User: The target is Dodecin domain-containing protein: MPPAKDYVRRRRPSPRITSETAKVIKLVGTSTDSWEDAAQSALDDADETLEGITGIEIESQTADVQDGRIQEYTTTIHVSFGLQR
The starting antibody Fv, numbered sequentially along each chain (H: heavy, L: light, target residues unprefixed), is: VH: EVQLVESGGGLVKPGGSLKLSCAASGFTFSEKAMSWVRQTPEKRLEWVAMILKDGSNKYYPDSVKGRFTISRDNAKNTLYLQMSSLRSEDTAMYYCARRGGALAFKYWGQGTLVTVSS VL: DIQMTQSPASQSASLGESVTITCLASQTIDFLLAWYQQKPGKSPQLLIYAADELADGVPSRFSGSGSGTKFSFKISSLQAEDFVSYYCQQTESKPYTFGGGTKLEIK

This is the structural model for those sequences.
Amino acid sequence: MPPAKDYVRRRRPSPRITSETAKVIKLVGTSTDSWEDAAQSALDDADETLEGITGIEIESQTADVQDGRIQEYTTTIHVSFGLQR
Amino acid sequence: EVQLVESGGGLVKPGGSLKLSCAASGFTFSEKAMSWVRQTPEKRLEWVAMILKDGSNKYYPDSVKGRFTISRDNAKNTLYLQMSSLRSEDTAMYYCARRGGALAFKYWGQGTLVTVSS
Amino acid sequence: DIQMTQSPASQSASLGESVTITCLASQTIDFLLAWYQQKPGKSPQLLIYAADELADGVPSRFSGSGSGTKFSFKISSLQAEDFVSYYCQQTESKPYTFGGGTKLEIK
Repeated sequence: MPPAKDYVRRRRPSPRITSETAKVIKLVGTSTDSWEDAAQSALDDADETLEGITGIEIESQTADVQDGRIQEYTTTIHVSFGLQR
Repeated sequence: EVQLVESGGGLVKPGGSLKLSCAASGFTFSEKAMSWVRQTPEKRLEWVAMILKDGSNKYYPDSVKGRFTISRDNAKNTLYLQMSSLRSEDTAMYYCARRGGALAFKYWGQGTLVTVSS
Repeated sequence: DIQMTQSPASQSASLGESVTITCLASQTIDFLLAWYQQKPGKSPQLLIYAADELADGVPSRFSGSGSGTKFSFKISSLQAEDFVSYYCQQTESKPYTFGGGTKLEIK
């Protein structure tokens, strides 16, 4: 079981952005293969009409564990993108 | 377009068995975890089963554990729910559902009605 | 198991008004809270995920807020089609549990 601080930056929640110059969208993805694939799955859920994606930030990486074996990886990301205002 | 179509509901006596099916299309079924969610006559929603993409990892709430078995056939794009030892409180509309958007249930079928009555 | 206490169970309102529905979780669910709309005879439809993110195609008069244990769902400028039922759901941990629902009725 991974420690929370090694896999997630919970101190930077997905705040409501009050400036019209940037937005942060919270997404969660899952994978049976890896946290990286779970992150890509989350990114694939991003609205295709959103342009100017500037990056992602990993908020957390967790996993379901049964009988000492990882069953499913979960990655929470914040997707940042610019709005020209 | 994602579509989920349930079938197999009907009237069954207490203690009986029934197997539900959900035909999936419009997405890569073999890559997605799938769930069953039911809605009682009192309109309460209850998640009742989840299965991961490879079919080996299954999850149930205590209310149905040991009586219900979720399964999938990835070659047929079909999800199943085998119900046994049915009780009157299992009477509900049963929905096939798929996660999306922060694990919320983004896609739902139209449901199939199961009535457990003497 | 995480209990979701949704209130009110029913609410009357007039066209053009705003309403707020609340869900309380028995323990923290961070932001993993969804809101669904259900029209009579239909399956639930996702409106909001991650507490405050609108699902694709959902009108902006719908909004959500909250984190931790207390969450709010607001409909501004009620339209005739909005007088249906609404449910919250937590997706933090299994079993994934729903609130008891809110039926919104036109005055």

Model: Every structure and binding outcome here is a computed prediction, not a measurement.

User: In CDR-H3, H:G100 has no steady contact and H:G101 grazes D45. After H:G100A and H:G101I, does predicted binding go down?

Model: No, it goes up sharply, making this the baseline. H:I101 packs against L27, A46, T49 and L50, while H:A100 brushes D45 and E48. The isoleucine probably fills a hydrophobic patch between strand and helix, though the alanine may help too.

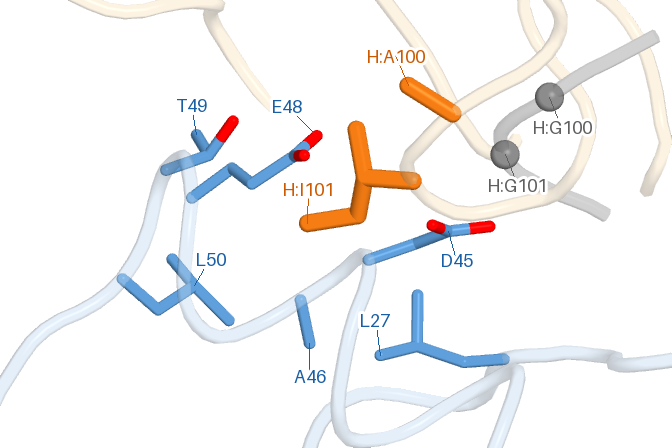
H:G100A and H:G101I near L27, D45, A46, E48, T49 and L50, with old side chains gray, new ones orange and target residues blue. Throughout, dashed lines are the polar contacts of just the one model drawn; the description keeps to bonds found in a majority of the models.

User: H:K53 in CDR-H2 forms a salt bridge with D37, and framework L:Y49 rests on T49. Do H:K53N and L:Y49N make a weaker binder?

Model: Yes, much weaker in the prediction. H:N53 only grazes T32, L:N49 loses contact, and H:I101 leaves A46, T49 and L50. Lost charge pairing and packing probably both matter.

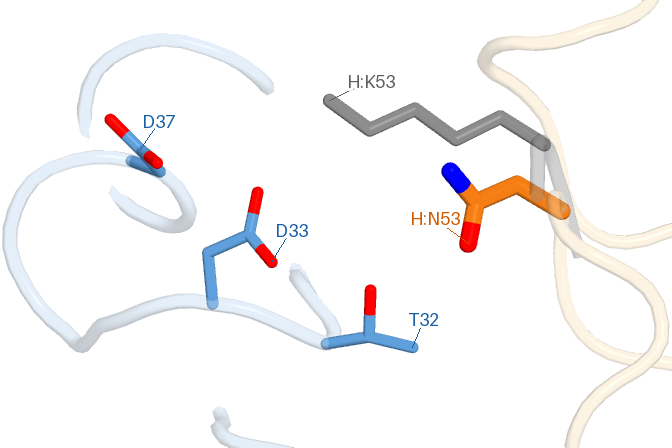
H:K53N with T32, D33 and D37.

User: H:D54 in CDR-H2 grazes T32, and L:D56 in CDR-L2 packs against T49. Are H:D54F and L:D56N enhancing, neutral or detrimental?

Model: Strongly detrimental to predicted affinity. H:F54 skims T32 and D33, L:N56 adds a hydrogen bond to the T49 backbone, and H:Y107 stops packing against E48. These modest differences don't explain the drop.

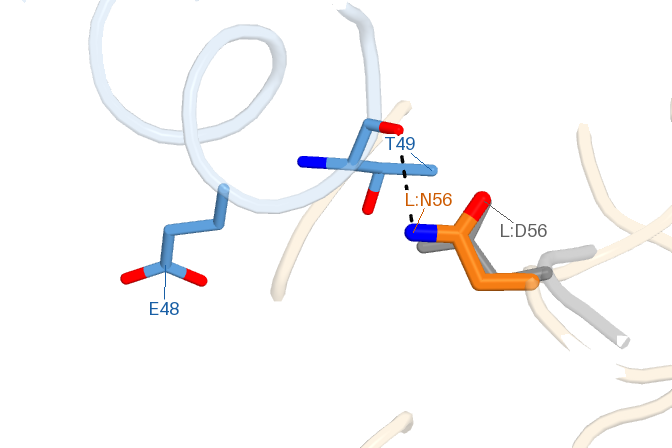
L:D56N with E48 and T49.

User: H:Y107 in CDR-H3 packs against and hydrogen-bonds to E48, and L:D30 in CDR-L1 pairs with K26. How does binding shift with H:Y107H and L:D30I?

Model: Predicted binding shifts far downward, with no reliable placement on the target. Histidine may lack tyrosine's reach, and isoleucine cannot form a salt bridge.

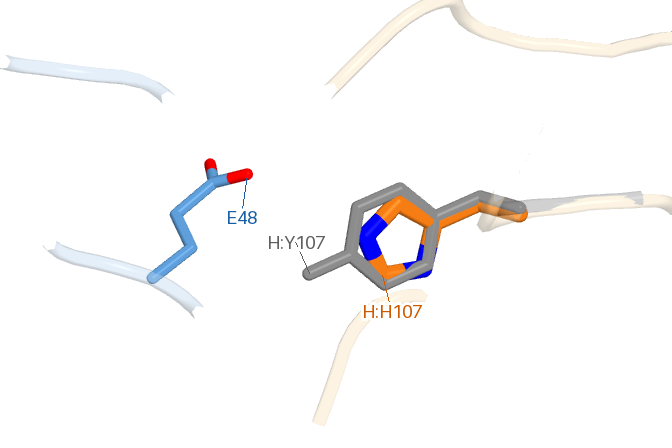
H:Y107H overlaid on the baseline pose, beside E48.

User: H:N57 in CDR-H2 brushes T32 and Q71, and H:L103 in CDR-H3 packs against V28. Do H:N57Y and H:L103E make the association less stable?

Model: Yes, it is predicted to be far less stable, and its geometry is uncertain. Placing a charge against nonpolar V28 is a plausible cause.

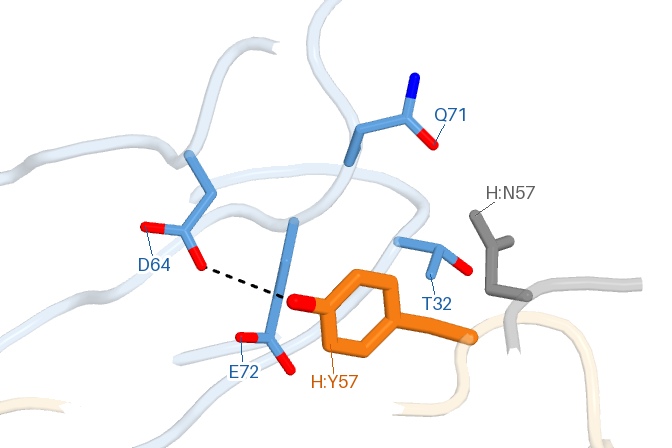
H:N57Y with T32, D64, Q71 and E72.

User: H:L52 in CDR-H2 lies against T32 and E72, and H:R99 in CDR-H3 hydrogen-bonds to T30. After H:L52F and H:R99Y, does binding go down?

Model: Yes, steeply in the model, which finds no trustworthy arrangement. A rigid ring may be a poor substitute for arginine's flexible reach toward T30.

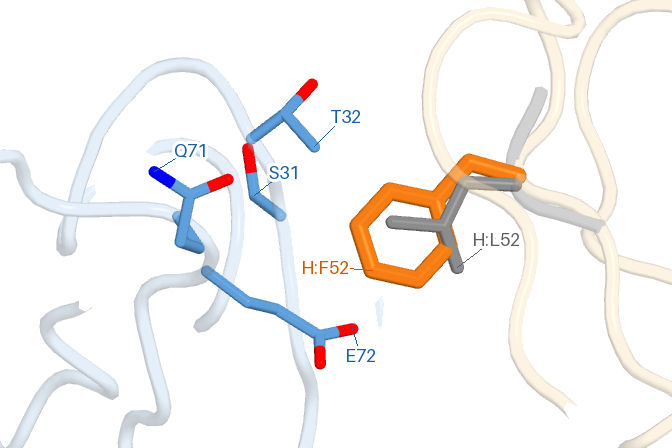
H:L52F overlaid on the baseline pose, beside S31, T32, Q71 and E72.

User: H:K32 in CDR-H1 pairs with D45, and H:Y107 holds E48. Do H:K32P and H:Y107F make a weaker binder?

Model: Yes, a far weaker one is predicted, without a dependable pose. Removing both a positive charge and a hydroxyl probably loosens the hold on the acidic helix.

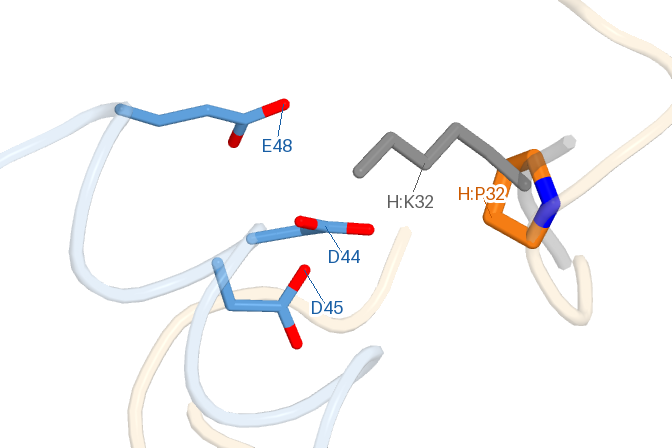
H:K32P with D44, D45 and E48.

User: H:K53 pairs with D37, and L:K94 in CDR-L3 with E72. How would you classify H:K53R with L:K94Y?

Model: Enhancing, by prediction, so this becomes the baseline. H:R53 forms salt bridges with both D33 and D37, while L:Y94 packs against and hydrogen-bonds to E72. Arginine's broad charged tip and tyrosine's ring could each contribute.

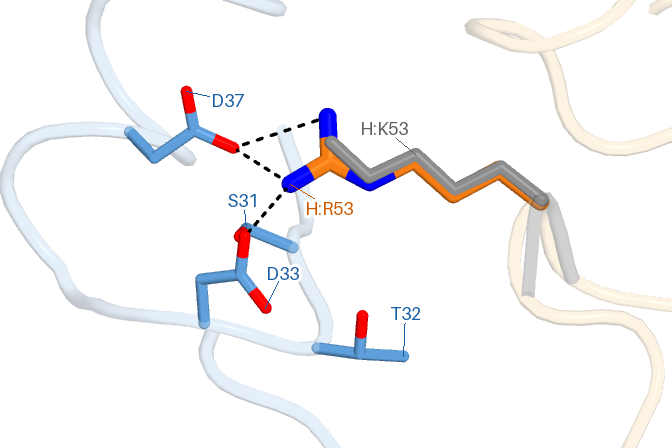
H:K53R with S31, T32, D33 and D37, the old binder overlaid on the new pose.

User: H:R98 in CDR-H3 bridges D45 and E48, and L:L32 in CDR-L1 packs against V28. How does binding shift with H:R98G and L:L32G?

Model: Far downward in the prediction, with no credible docking. The glycines remove charge pairing and hydrophobic cover, and may loosen both loops.

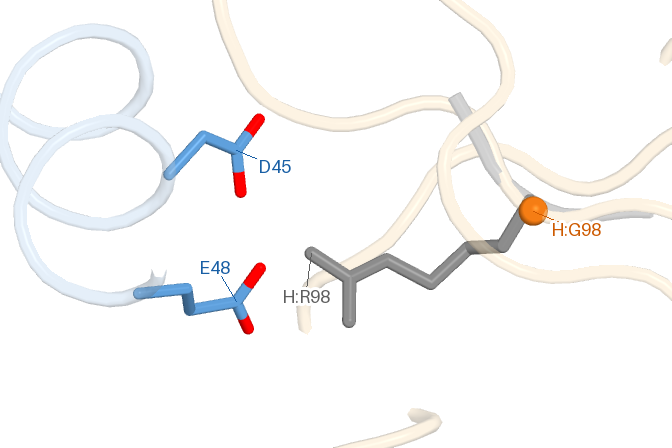
H:R98G overlaid on the baseline pose, beside D45 and E48.

User: H:I101 sits among L27, A46, T49 and L50, and L:D56 touches T49. Do H:I101Y and L:D56I destabilize the association?

Model: Yes, greatly, as modelled. L:I56 packs against T49 and L50. H:Y101 keeps L27 and gains hydrogen bonds, but loses its other packing. The pose shifts and the L:D30–K26 salt bridge breaks, suggesting tyrosine fits the patch poorly.

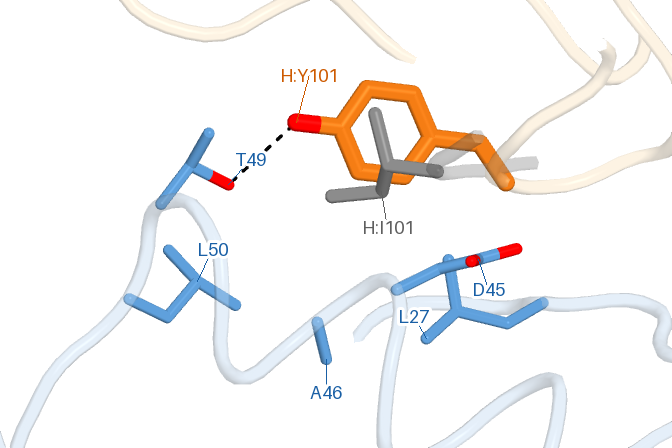
H:I101Y with L27, D45, A46, T49 and L50.

User: H:R53 pairs with D33 and D37, and H:R98 with D45 and E48. After H:R53N and H:R98F, does binding go down?

Model: Yes, predicted binding falls heavily. H:N53 hydrogen-bonds to T32, and H:F98 has no lasting contact. Both acidic clusters lose an arginine partner, the likely cause.

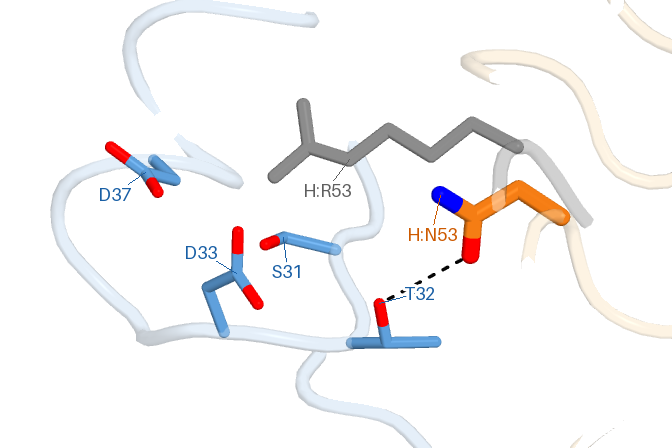
H:R53N with S31, T32, D33 and D37.

User: H:Y59 in CDR-H2 skims D64, Q71 and E72, and L:D56 rests on T49. Do H:Y59S and L:D56E make a weaker binder?

Model: Yes, much weaker by prediction. Neither new residue holds a contact, and H:A100 and H:Y107 lose packing on the helix. These peripheral residues may support the central contacts.

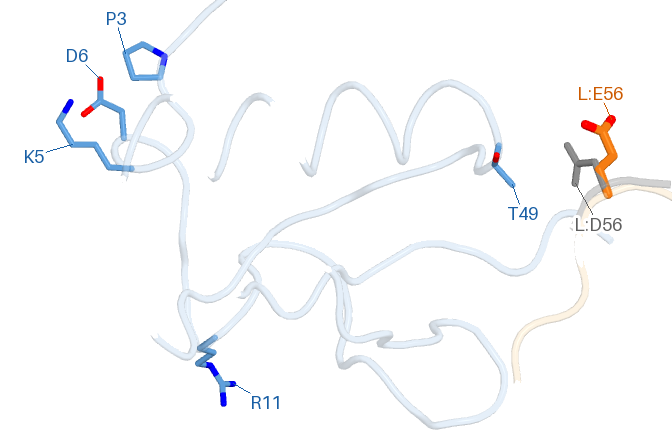
L:D56E with P3, K5, D6, R11 and T49.

User: H:Y107 holds E48, and L:F31 in CDR-L1 covers K26, L27, V28 and T76. Are H:Y107D and L:F31I enhancing, neutral or detrimental?

Model: Severely detrimental in the model. H:D107 loses contact, and L:I31 keeps only K26. Aspartate probably repels E48, while isoleucine covers less of the strand.

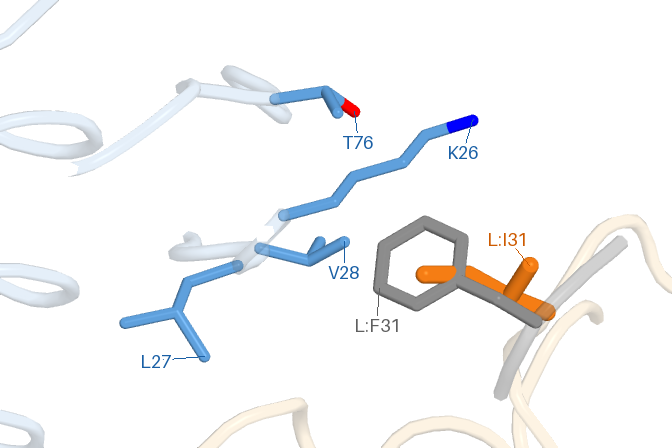
L:F31I with K26, L27, V28 and T76.

User: H:I101 occupies the patch around L27, and L:L32 touches V28. How does binding shift with H:I101R and L:L32Y?

Model: The predicted shift is steeply downward. L:Y32 keeps V28 and hydrogen-bonds to T76, but H:R101 trades its packing for a hydrogen bond to T49. As with tyrosine, polar bonding seems unable to replace isoleucine's fit.

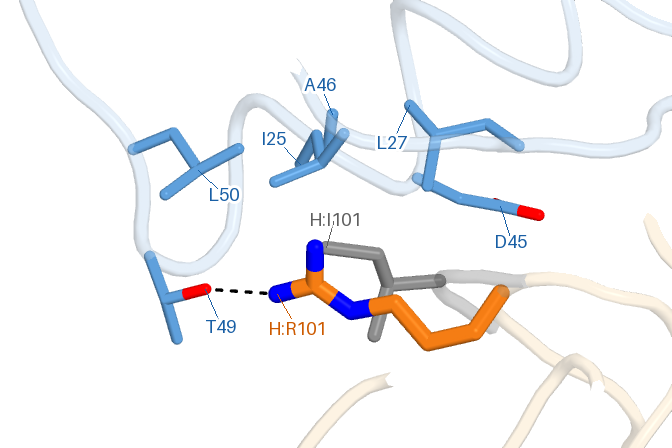
H:I101R with I25, L27, D45, A46, T49 and L50.

User: H:L52 packs against T32 and E72, and L:D30 pairs with K26. Do H:L52N and L:D30W make the association less stable?

Model: Yes, computed stability declines. H:N52 hydrogen-bonds to T32, and L:W30 finds no steady partner. That bond apparently cannot repay the lost packing and salt bridge.

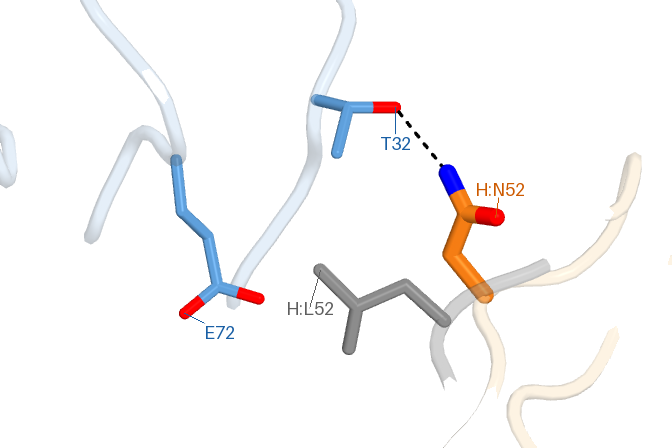
H:L52N with T32 and E72.

User: H:L52 lies against T32 and E72, and H:N57 brushes T32 and Q71. After H:L52F and H:N57H, does binding go down?

Model: No, predicted binding rises, giving a new baseline. H:F52 extends its packing to S31, and H:H57 settles against T32. The rings probably cover this surface better. H:L52F also appears in the earlier losing design, so its partner there, H:R99Y, becomes the likelier culprit.

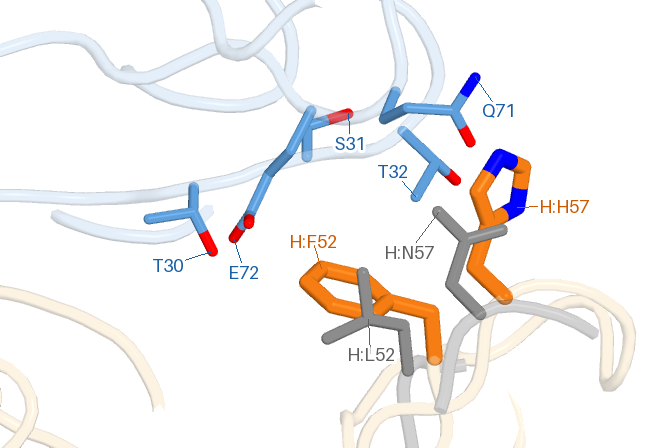
H:L52F and H:N57H with T30, S31, T32, Q71 and E72.

User: H:Y59 grazes Q71 and E72, and H:R99 hydrogen-bonds to T30. Do H:Y59L and H:R99H make a weaker binder?

Model: Yes, far weaker as predicted, with no convincing placement. Histidine may fall short of T30, though the lost tyrosine could also matter.

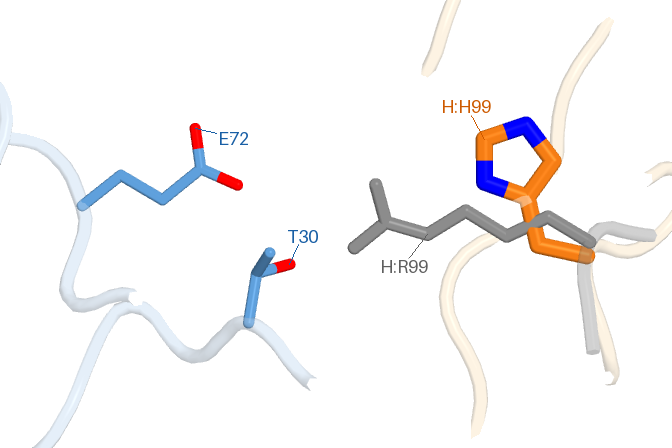
H:R99H overlaid on the baseline pose, beside T30 and E72.

User: Which design is best overall?

Model: The one carrying H:L52F, H:K53R, H:N57H, H:G100A, H:G101I and L:K94Y. It has a confidently modelled interface and far better predicted binding than the start.

Its sequence is: VH: EVQLVESGGGLVKPGGSLKLSCAASGFTFSEKAMSWVRQTPEKRLEWVAMIFRDGSHKYYPDSVKGRFTISRDNAKNTLYLQMSSLRSEDTAMYYCARRAIALAFKYWGQGTLVTVSS VL: DIQMTQSPASQSASLGESVTITCLASQTIDFLLAWYQQKPGKSPQLLIYAADELADGVPSRFSGSGSGTKFSFKISSLQAEDFVSYYCQQTESYPYTFGGGTKLEIK

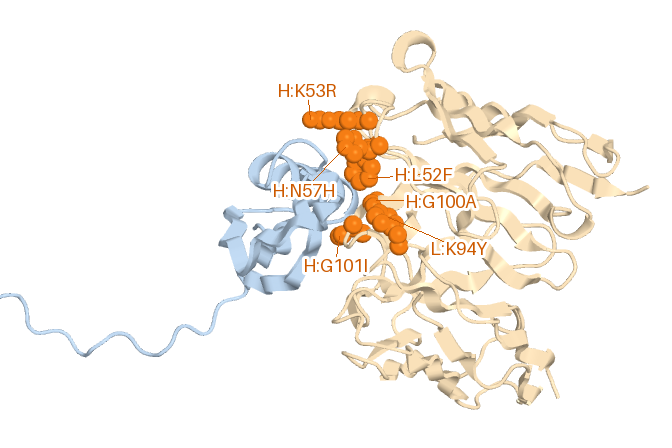
The final complex, with the target pale blue, the binder pale orange and changed side chains as orange spheres.

User: What does this target want from a binder?

Model: Changes come in pairs, so individual roles are inferred. The predictions favor a branched hydrophobic side chain at H:101, against L27, A46, T49 and L50, with small H:A100 beside it. H:L103, L:F31 and L:L32 supply nonpolar cover for V28.

Around that core, they favor complementary charges: H:R53 for D33 and D37, H:K32 for D45, H:R98 for D45 and E48, and L:D30 for K26. H:R99 supplies a hydrogen bond to T30. Rings suit H:52 and H:57 against T32, and tyrosines suit H:107 and L:94, where they both pack against and hydrogen-bond to glutamates.

They disfavor bulky polar residues at H:101, charge against V28, acid facing E48, and giving up charged partners without replacing their contacts. Even the lightly engaged H:Y59 and L:D56 appear worth keeping.